Target, an NfeD-like C-terminal domain-containing protein from unclassified Cyanobacteriota: MMMLLPKTNSLDYAIVDKPIALHQPGRIKYQGTYWKAALADPSCERIEVGESVRVVDRQGITLLVTPVSFESV

Starting binder, a nanobody numbered sequentially along the chain: QVQLQESGGGLVQTGGSLRLSCKASGRTSIINYTAWSRQAPGKQREFVASIDMSSGSTYYSGSVKGRFTVSRDNAKETVYLQMNDLKPEDSAVYYCAAIEERYSGGRLIAIFYWGRGTQVTVSS

Folding the sequences together gives this model.
């Protein structure tokens, strides 16, 4: 079931390429290219490489992201 | 919970058109996104198109952009996929998915509800 989920980079979801930490922007692969990315909400402290995120806003060349986990019913 | 049923699949010649429907029932007010995916035999399931149920914003994979259009009729709880200029490589089982997003503690949980799929076959 998990293998059948849509790829996260096909919606407003993306995959982390360089870690994103509080006050330390990282990088995501989103819509076929790489973007600088920062945490949207400080209650999340860190997102590691390979984790999925939801793009929630954009400030210039930096995307604001929230970590996301996927479940299928 | 949400249940989905696809319809509108069938056999069509190259260059032809089909319109798929994805009817949602249950707690449909929780749906944030509806997406279409497809899977051909021996291949991985791939994203086709999606629509944000609040804004109406749409997104398409590169392989279908310009040929496929996603739309919705909220009164009928139905999302459509209009497929034009069909090619043999579009042959697949097409699935719709409803996506509920829940926020908790600075994290987001995306919950996918899948339909059973509808077969599309494009002949040469």
């Amino acid at each position: 079931m998990m293998m059948l989920l849509p790829k996260t980079n096909s919606l407003d979801y993306a995959i982390v390429d360089k870690p994103i930490a509080l006050h330390q922007p990282g990088r995501i692969k989103y819509q076929g290219t790489y973007w600088k990315a920062a945490l949207a909400d400080p209650s999340c402290e860190r997102i590691e490489v390979g984790e999925s995120v939801r793009v929630v806003d954009r400030q210039g060349i930096t995307l604001l992201v929230t970590p996301v986990s996927f479940e299928s019913v | 919970q949400v249940q989905l049923q696809e319809s509108g699949g069938g056999l069509v010649q190259t260059g032809g058109s089909l319109r798929l429907s994805c009817k949602a029932s249950g707690r449909t007010s929780i749906i944030n996104y509806t997406a279409w995916s497809r899977q051909a035999p021996g291949k991985q399931r791939e994203f086709v198109a999606s629509i944000d149920m609040s804004s109406g914003s749409t997104y398409y994979s590169g392989s279908v952009k310009g040929r496929f259009t996603v739309s919705r009729d909220n009164a009928k709880e139905t999302v459509y996929l209009q497929m034009n200029d069909l090619k043999p490589e579009d042959s697949a089982v097409y699935y719709c998915a409803a996506i509920e997003e829940r926020y908790s503690g600075g994290r987001l949980i995306a919950i996918f509800y899948w339909g059973r799929g509808t077969q599309v076959t494009v002949s040469s």

Every structure and every binding effect described here comes from computation; none has been measured.

## Step 1: I109Y

The mutation I109Y, in CDR3, is predicted to be neutral, so the parent sequence stays as it is. In the parent, the binder's Ile109 rests against Glu71 of the target. Tyr109 leans on Ser69 instead, and the binder's Arg107 gains a hydrogen bond to that same serine. One modest contact replaces another, which probably explains why so little changes.

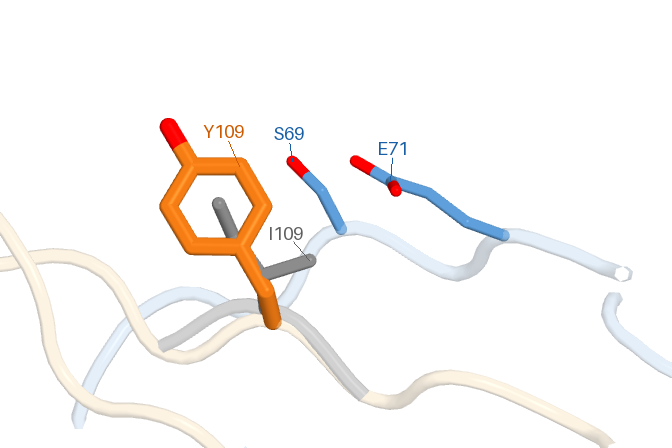
Close-up of I109Y, with the old side chain in gray, the new one in orange and target residues Ser69 and Glu71 in blue. These views use one predicted model apiece and draw its polar contacts as dashes; the discussion ignores those that don't recur across predictions.

## Step 2: L108K

One residue earlier in CDR3, L108K has a strongly negative predicted effect and is not kept. Leu108 sits against the target's Arg54, Thr66 and Val68, while its backbone hydrogen-bonds with the backbone of Pro67 and Ser69. The model with Lys108 is too uncertain to read contacts from. A likely reason for the drop is charge: lysine brings a positive group to a spot that holds Arg54 and the greasy Val68.

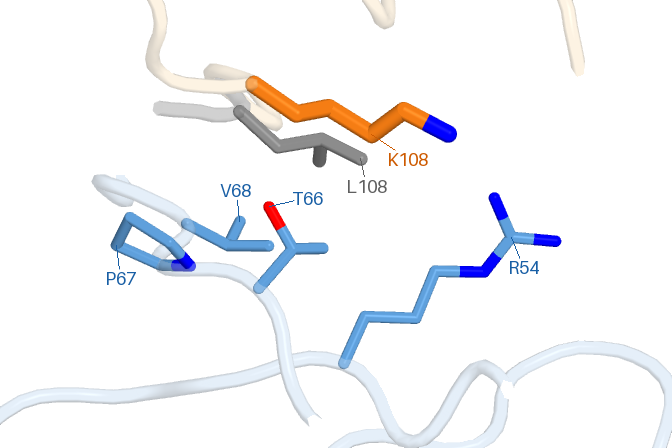
Close-up of L108K, with target residues Arg54, Thr66, Pro67 and Val68.

## Step 3: E101R/Y103E/Y113R

Three CDR3 mutations are made together, and their combined predicted effect is strongly negative. The parent sequence is unchanged. In it, Glu101 forms a salt bridge with the target's Arg54 and a hydrogen bond with Tyr13, Tyr103 only grazes Val56, and Tyr113 lies against Val73. None of the three new side chains is placed reliably. Arg101 would set positive charge against Arg54, a plausible source of trouble, but the step cannot separate it from the other two mutations.

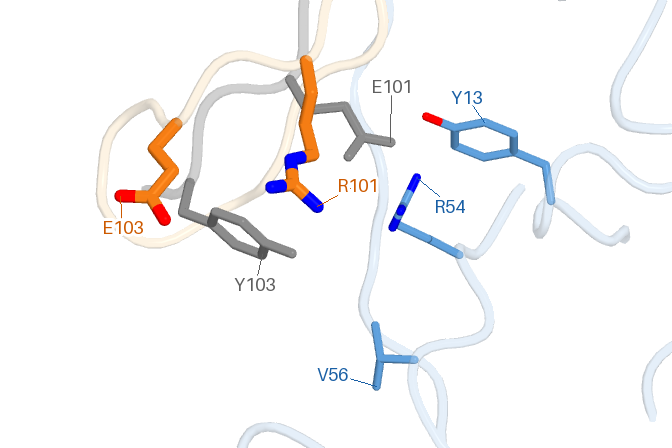
Close-up of E101R and Y103E, with target residues Tyr13, Arg54 and Val56.

## Step 4: Y113W

Here Tyr113, near the end of CDR3, becomes tryptophan on its own. The predicted effect is negative, and tyrosine stays. Both side chains pack against the target's Val73, and with Trp113 the binder's Arg107 even gains a hydrogen bond to Ser69. The contacts therefore do not explain the loss. What can be said is that a larger aromatic ring brings no predicted benefit here.

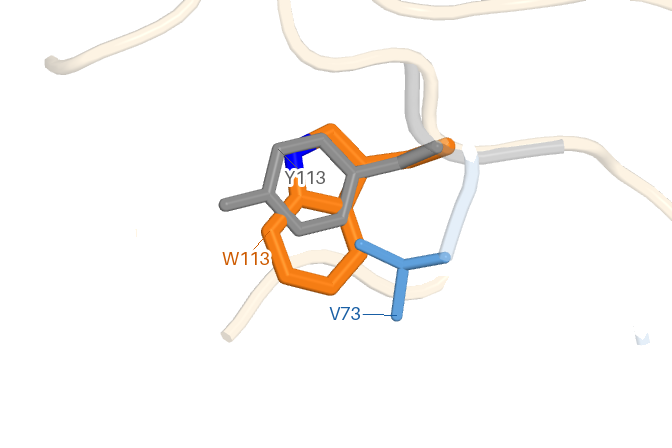
Close-up of Y113W, with target residue Val73.

## Step 5: Y33E/G105S/I111T

This step combines Y33E in CDR1 with G105S and I111T in CDR3. Together they are predicted to have a negative effect, and none is carried forward. Tyr33 loses its hydrogen bond to the target's Arg54, and Glu33 sits against Leu11. Ser105 makes no lasting contact, where Gly105 had only brushed Ser43. Thr111 gains a hydrogen bond to Glu71, and the binder's Arg102 forms a salt bridge with that same residue. These polar gains do not rescue the design. An acid beside a leucine is a poor match and may contribute, though the three mutations cannot be told apart.

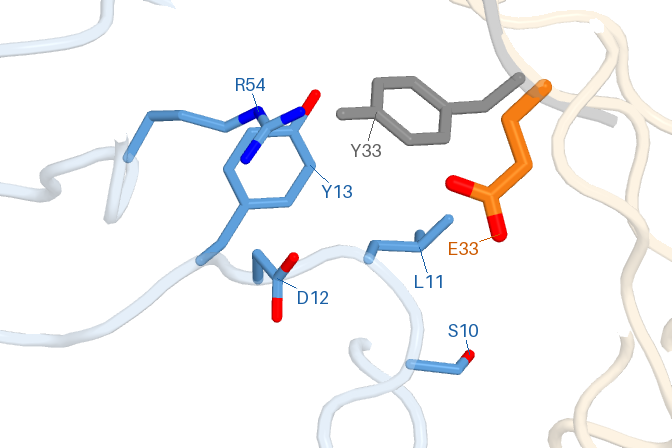
Close-up of Y33E, with target residues Ser10, Leu11, Asp12, Tyr13 and Arg54.

## Step 6: F112Y

F112Y adds a single hydroxyl group in CDR3, and its predicted effect is negative. The parent sequence keeps phenylalanine. Phe112 nestles among the target's Leu5, Pro6 and Phe70, and its backbone pairs with that of Glu71 and Val73. Tyr112 preserves the backbone pairing and the contacts with Leu5 and Phe70 but loses Pro6. The likely reason is polarity, since a hydroxyl group gains little in such greasy surroundings.

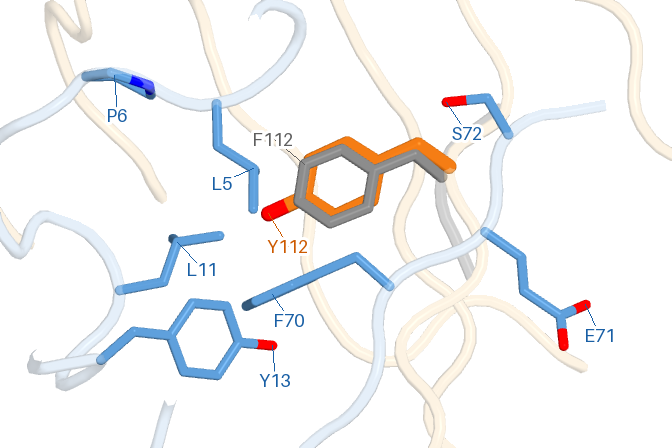
Close-up of F112Y, with target residues Leu5, Pro6, Leu11, Tyr13, Phe70, Glu71 and Ser72.

## Step 7: Y59L

In CDR2, Y59L makes no real difference to predicted binding, and the parent sequence is retained. Tyr59 rests on the target's Ser10; Leu59 touches Ser10 and also Leu11. The aromatic ring does not seem essential here, perhaps because an aliphatic side chain can cover the same small patch.

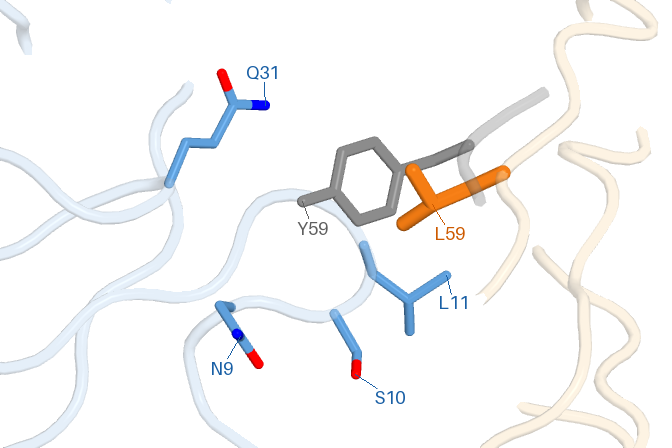
Close-up of Y59L, with target residues Asn9, Ser10, Leu11 and Gln31.

## Step 8: S50F

S50F, also in CDR2, is predicted to have a negative effect and is dropped. Ser50 makes only slight contact with the target's Ser10 and Leu11. Phe50 reaches Leu5 and Leu11, but its neighbors move: the binder's Phe47 trades Ser10 for Pro6, and Phe112 loses Pro6. A plausible reading is that the bulky ring gains contacts of its own while disturbing others that were already in place.

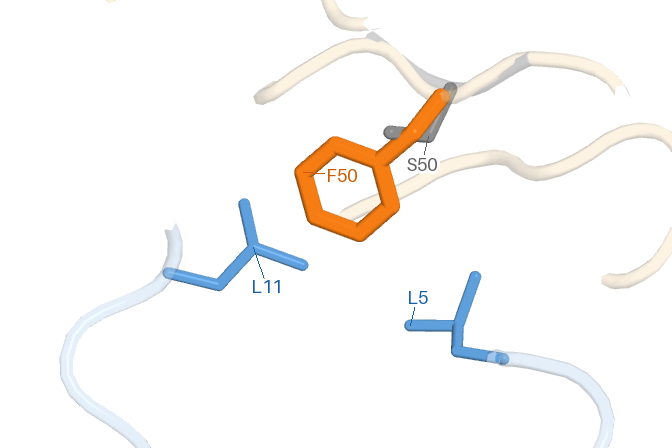
Close-up of S50F, the old binder laid onto the new pose, with target residues Leu5 and Leu11.

## Step 9: Y59N

Position 59 is tested again, this time with the small, polar asparagine. The predicted effect is neutral, and Tyr59 remains. Asn59 gives up the contact with the target's Ser10 and only skims Leu11 and Gln31, while the binder's Arg107 gains a hydrogen bond to Ser69. Since leucine was neutral here too, this side chain probably contributes little in the present pose.

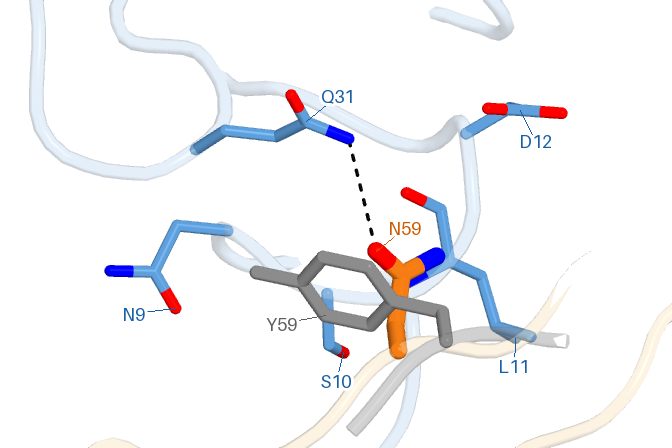
Close-up of Y59N, with target residues Asn9, Ser10, Leu11, Asp12 and Gln31.

## Step 10: L108I

L108I swaps one aliphatic side chain for another of the same size, and the predicted effect is positive. Ile108 joins the parent sequence. It keeps every contact of Leu108: the target's Arg54, Thr66 and Val68 beside the side chain, and Pro67 and Ser69 through the backbone. The one listed gain is elsewhere, where the binder's Tyr33 now packs against Asp12. The contacts give no clear reason for the improvement, but they agree with the lysine result that this position accepts an uncharged, greasy side chain.

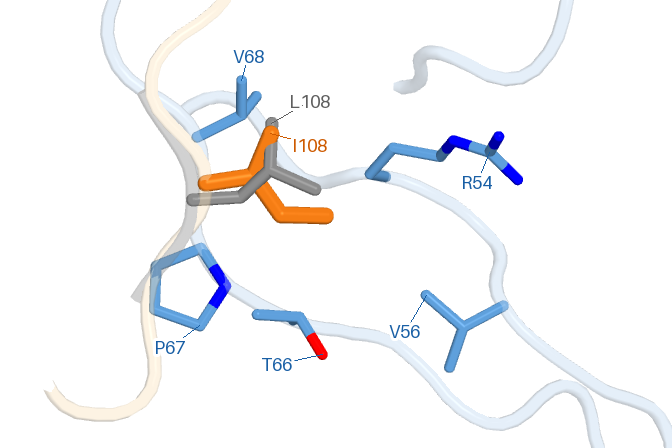
Close-up of L108I, with target residues Arg54, Val56, Thr66, Pro67 and Val68.

## Step 11: G105K

Made on the parent that now carries Ile108, G105K in CDR3 has a neutral predicted effect and is not adopted. Like Gly105, Lys105 has only a passing contact with the target's Ser43. The binder's framework Trp114 gains a hydrogen bond to Ser72, with no visible benefit. A side chain that scarcely meets the target would be expected to matter little.

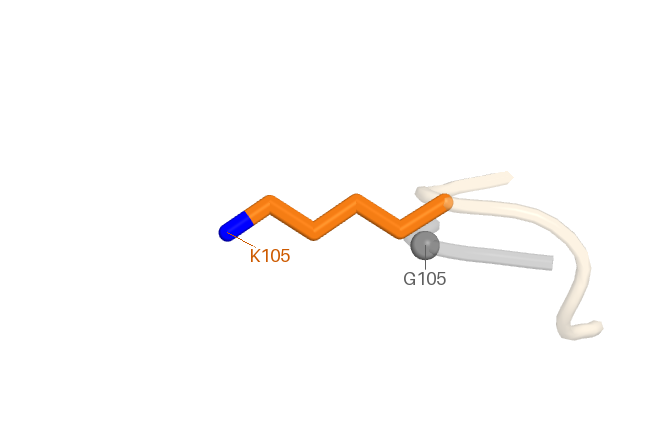
Close-up of G105K, where no target residue lies close enough to be drawn.

## Step 12: A110I

A110I enlarges a small CDR3 side chain, and the predicted effect is positive, so Ile110 is carried forward with Ile108. Ala110 touches only the target's Phe70, while its backbone pairs with Ser69 and Glu71. Ile110 keeps all of that and adds Leu5, Tyr13 and Val68. The whole pose also shifts: the binder's framework residues Arg45 and Phe47 reach Leu4, Phe47 also meets Pro6, and Tyr33 loses its contacts with Asp12 and Arg54. The added greasy surface is a likely reason for the gain, though the shift may share in it.

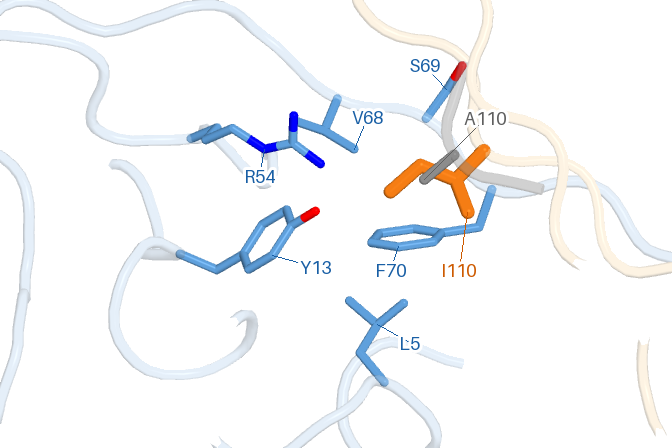
Close-up of A110I, with target residues Leu5, Tyr13, Arg54, Val68, Ser69 and Phe70.

## Step 13: N32D/G105K/I109Y

This step joins N32D in CDR1 with G105K and I109Y in CDR3. The predicted effect of the set is positive, and all three enter the parent sequence. Asp32 has no steady contact with the target, as was true of Asn32, and Lys105 still only grazes Ser43 and Cys44. Tyr109 moves from Glu71 to Ser69, where the binder's Arg107 adds a hydrogen bond; Ile110 loses Leu5. G105K and I109Y were each neutral alone on earlier parents, so the gain cannot be assigned to any one mutation, and the contacts do not settle it.

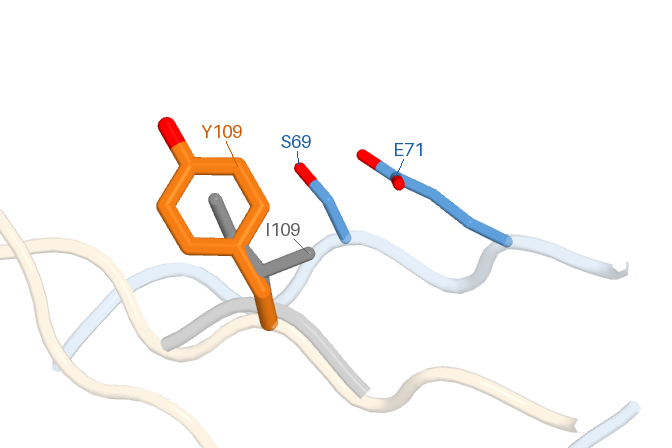
Close-up of I109Y within this set, with target residues Ser69 and Glu71.

## Step 14: Y33I

With Y33I in CDR1, predicted binding is essentially unchanged, and tyrosine stays. In the shifted pose, Tyr33 packs against the target's Pro6 and hydrogen-bonds to Asn9. Ile33 makes no steady contact at all. Losing both interactions at no predicted cost suggests that they add little to this interface.

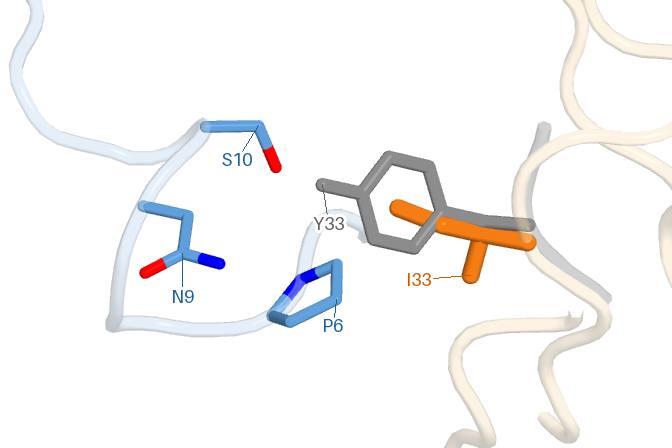
Close-up of Y33I, with target residues Pro6, Asn9 and Ser10.

## Step 15: I110A

I110A restores the original alanine while leaving the other accepted mutations in place. The predicted effect is strongly negative, and Ile110 is kept. At position 110 itself the listed contacts are the same for both side chains: Phe70, plus backbone pairing with Ser69 and Glu71. The differences lie around it. The binder's Phe47 leaves Leu4 and Pro6 for Ser10, Tyr59 loses Pro6, and Tyr33 returns to Arg54 and picks up Leu11. The larger isoleucine probably helps hold the shifted pose in place.

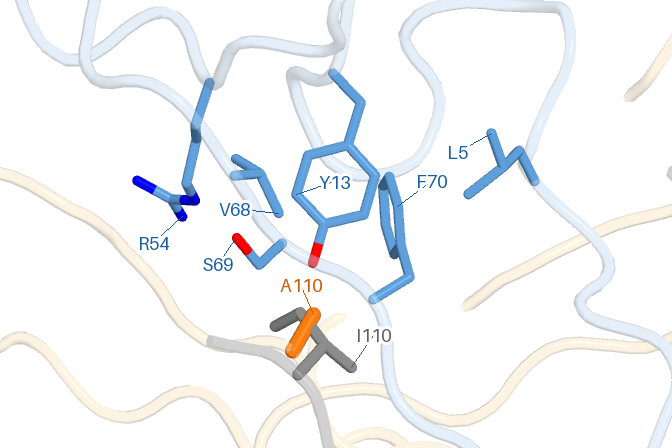
Close-up of I110A, with target residues Leu5, Tyr13, Arg54, Val68, Ser69 and Phe70.

## Step 16: Y59F/I108Y/F112R

One CDR2 mutation, Y59F, is combined with I108Y and F112R in CDR3, and the joint predicted effect is strongly negative. The parent sequence is unchanged. Phe59 loses the target's Pro6 and Thr8 and only skims Asn9. Tyr108 keeps all the contacts of Ile108. Arg112 keeps Leu5 and the backbone pairing but loses Met1, and the binder's Phe47 and Trp114 both lose Leu4. Placing a charged arginine in a greasy pocket is a probable contributor, but the step does not isolate it.

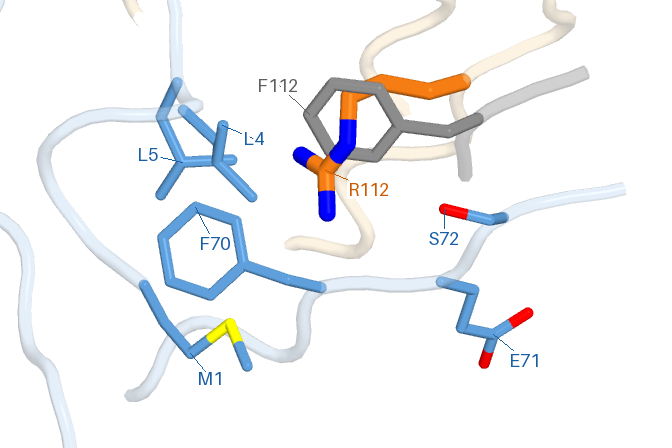
Close-up of F112R, with target residues Met1, Leu4, Leu5, Phe70, Glu71 and Ser72.

## Step 17: S50A

S50A trims the CDR2 serine to alanine, with a neutral predicted effect, and Ser50 stays. Both side chains make only light contact with the target's Pro6. Removing one small hydroxyl group from so slight a contact would be expected to change little.

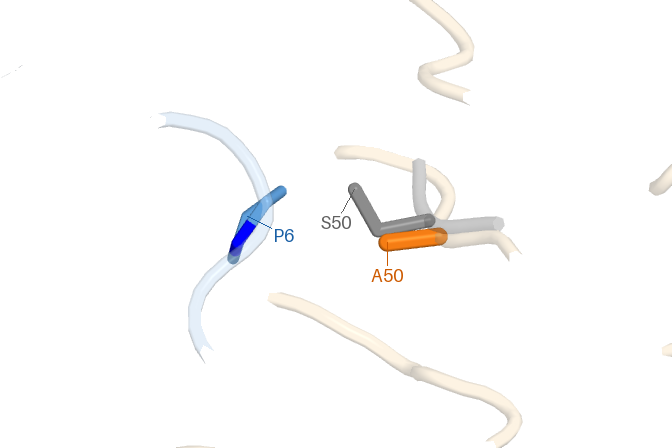
Close-up of S50A, with target residue Pro6.

## The best design

The best design is the parent sequence established at step 13. It carries N32D, G105K, L108I, I109Y and A110I, and its predicted effect relative to the starting binder is strongly positive.

Best design: QVQLQESGGGLVQTGGSLRLSCKASGRTSIIDYTAWSRQAPGKQREFVASIDMSSGSTYYSGSVKGRFTVSRDNAKETVYLQMNDLKPEDSAVYYCAAIEERYSKGRIYIIFYWGRGTQVTVSS

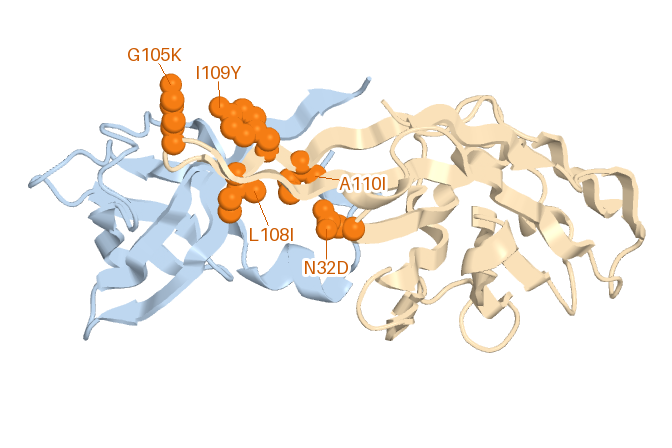
The whole final complex, with the target in pale blue, the binder in pale orange and the side chains that differ from the start shown as orange spheres.

## What this target wants from a binder

The predictions favor a CDR3 that pairs its backbone with the target's stretch from Pro67 to Val73 and presents greasy side chains around it. Position 110 has the clearest support: isoleucine beats alanine in both directions. Position 108 favors an aliphatic residue, with isoleucine ahead of leucine and lysine strongly disfavored. Position 112 favors phenylalanine over tyrosine, and arginine appears there only in a failing combination. At 113, tyrosine is preferred to tryptophan.

Charge appears useful at the polar edge. Glu101 faces the target's Arg54, and Arg107 faces Glu51. Reversing the charge at 101 was tried only alongside other mutations, and Arg107 was never varied, so both are sensible to keep rather than proven essential.

Other positions are more forgiving. Position 59 tolerates leucine or asparagine in the original pose, position 33 tolerates isoleucine in the shifted one, and position 105 accepts lysine. Position 109 takes isoleucine or tyrosine. Position 50 is best kept small, since alanine is neutral and phenylalanine is unfavorable. The main things to avoid are a positive charge at 108 and added polarity at 112.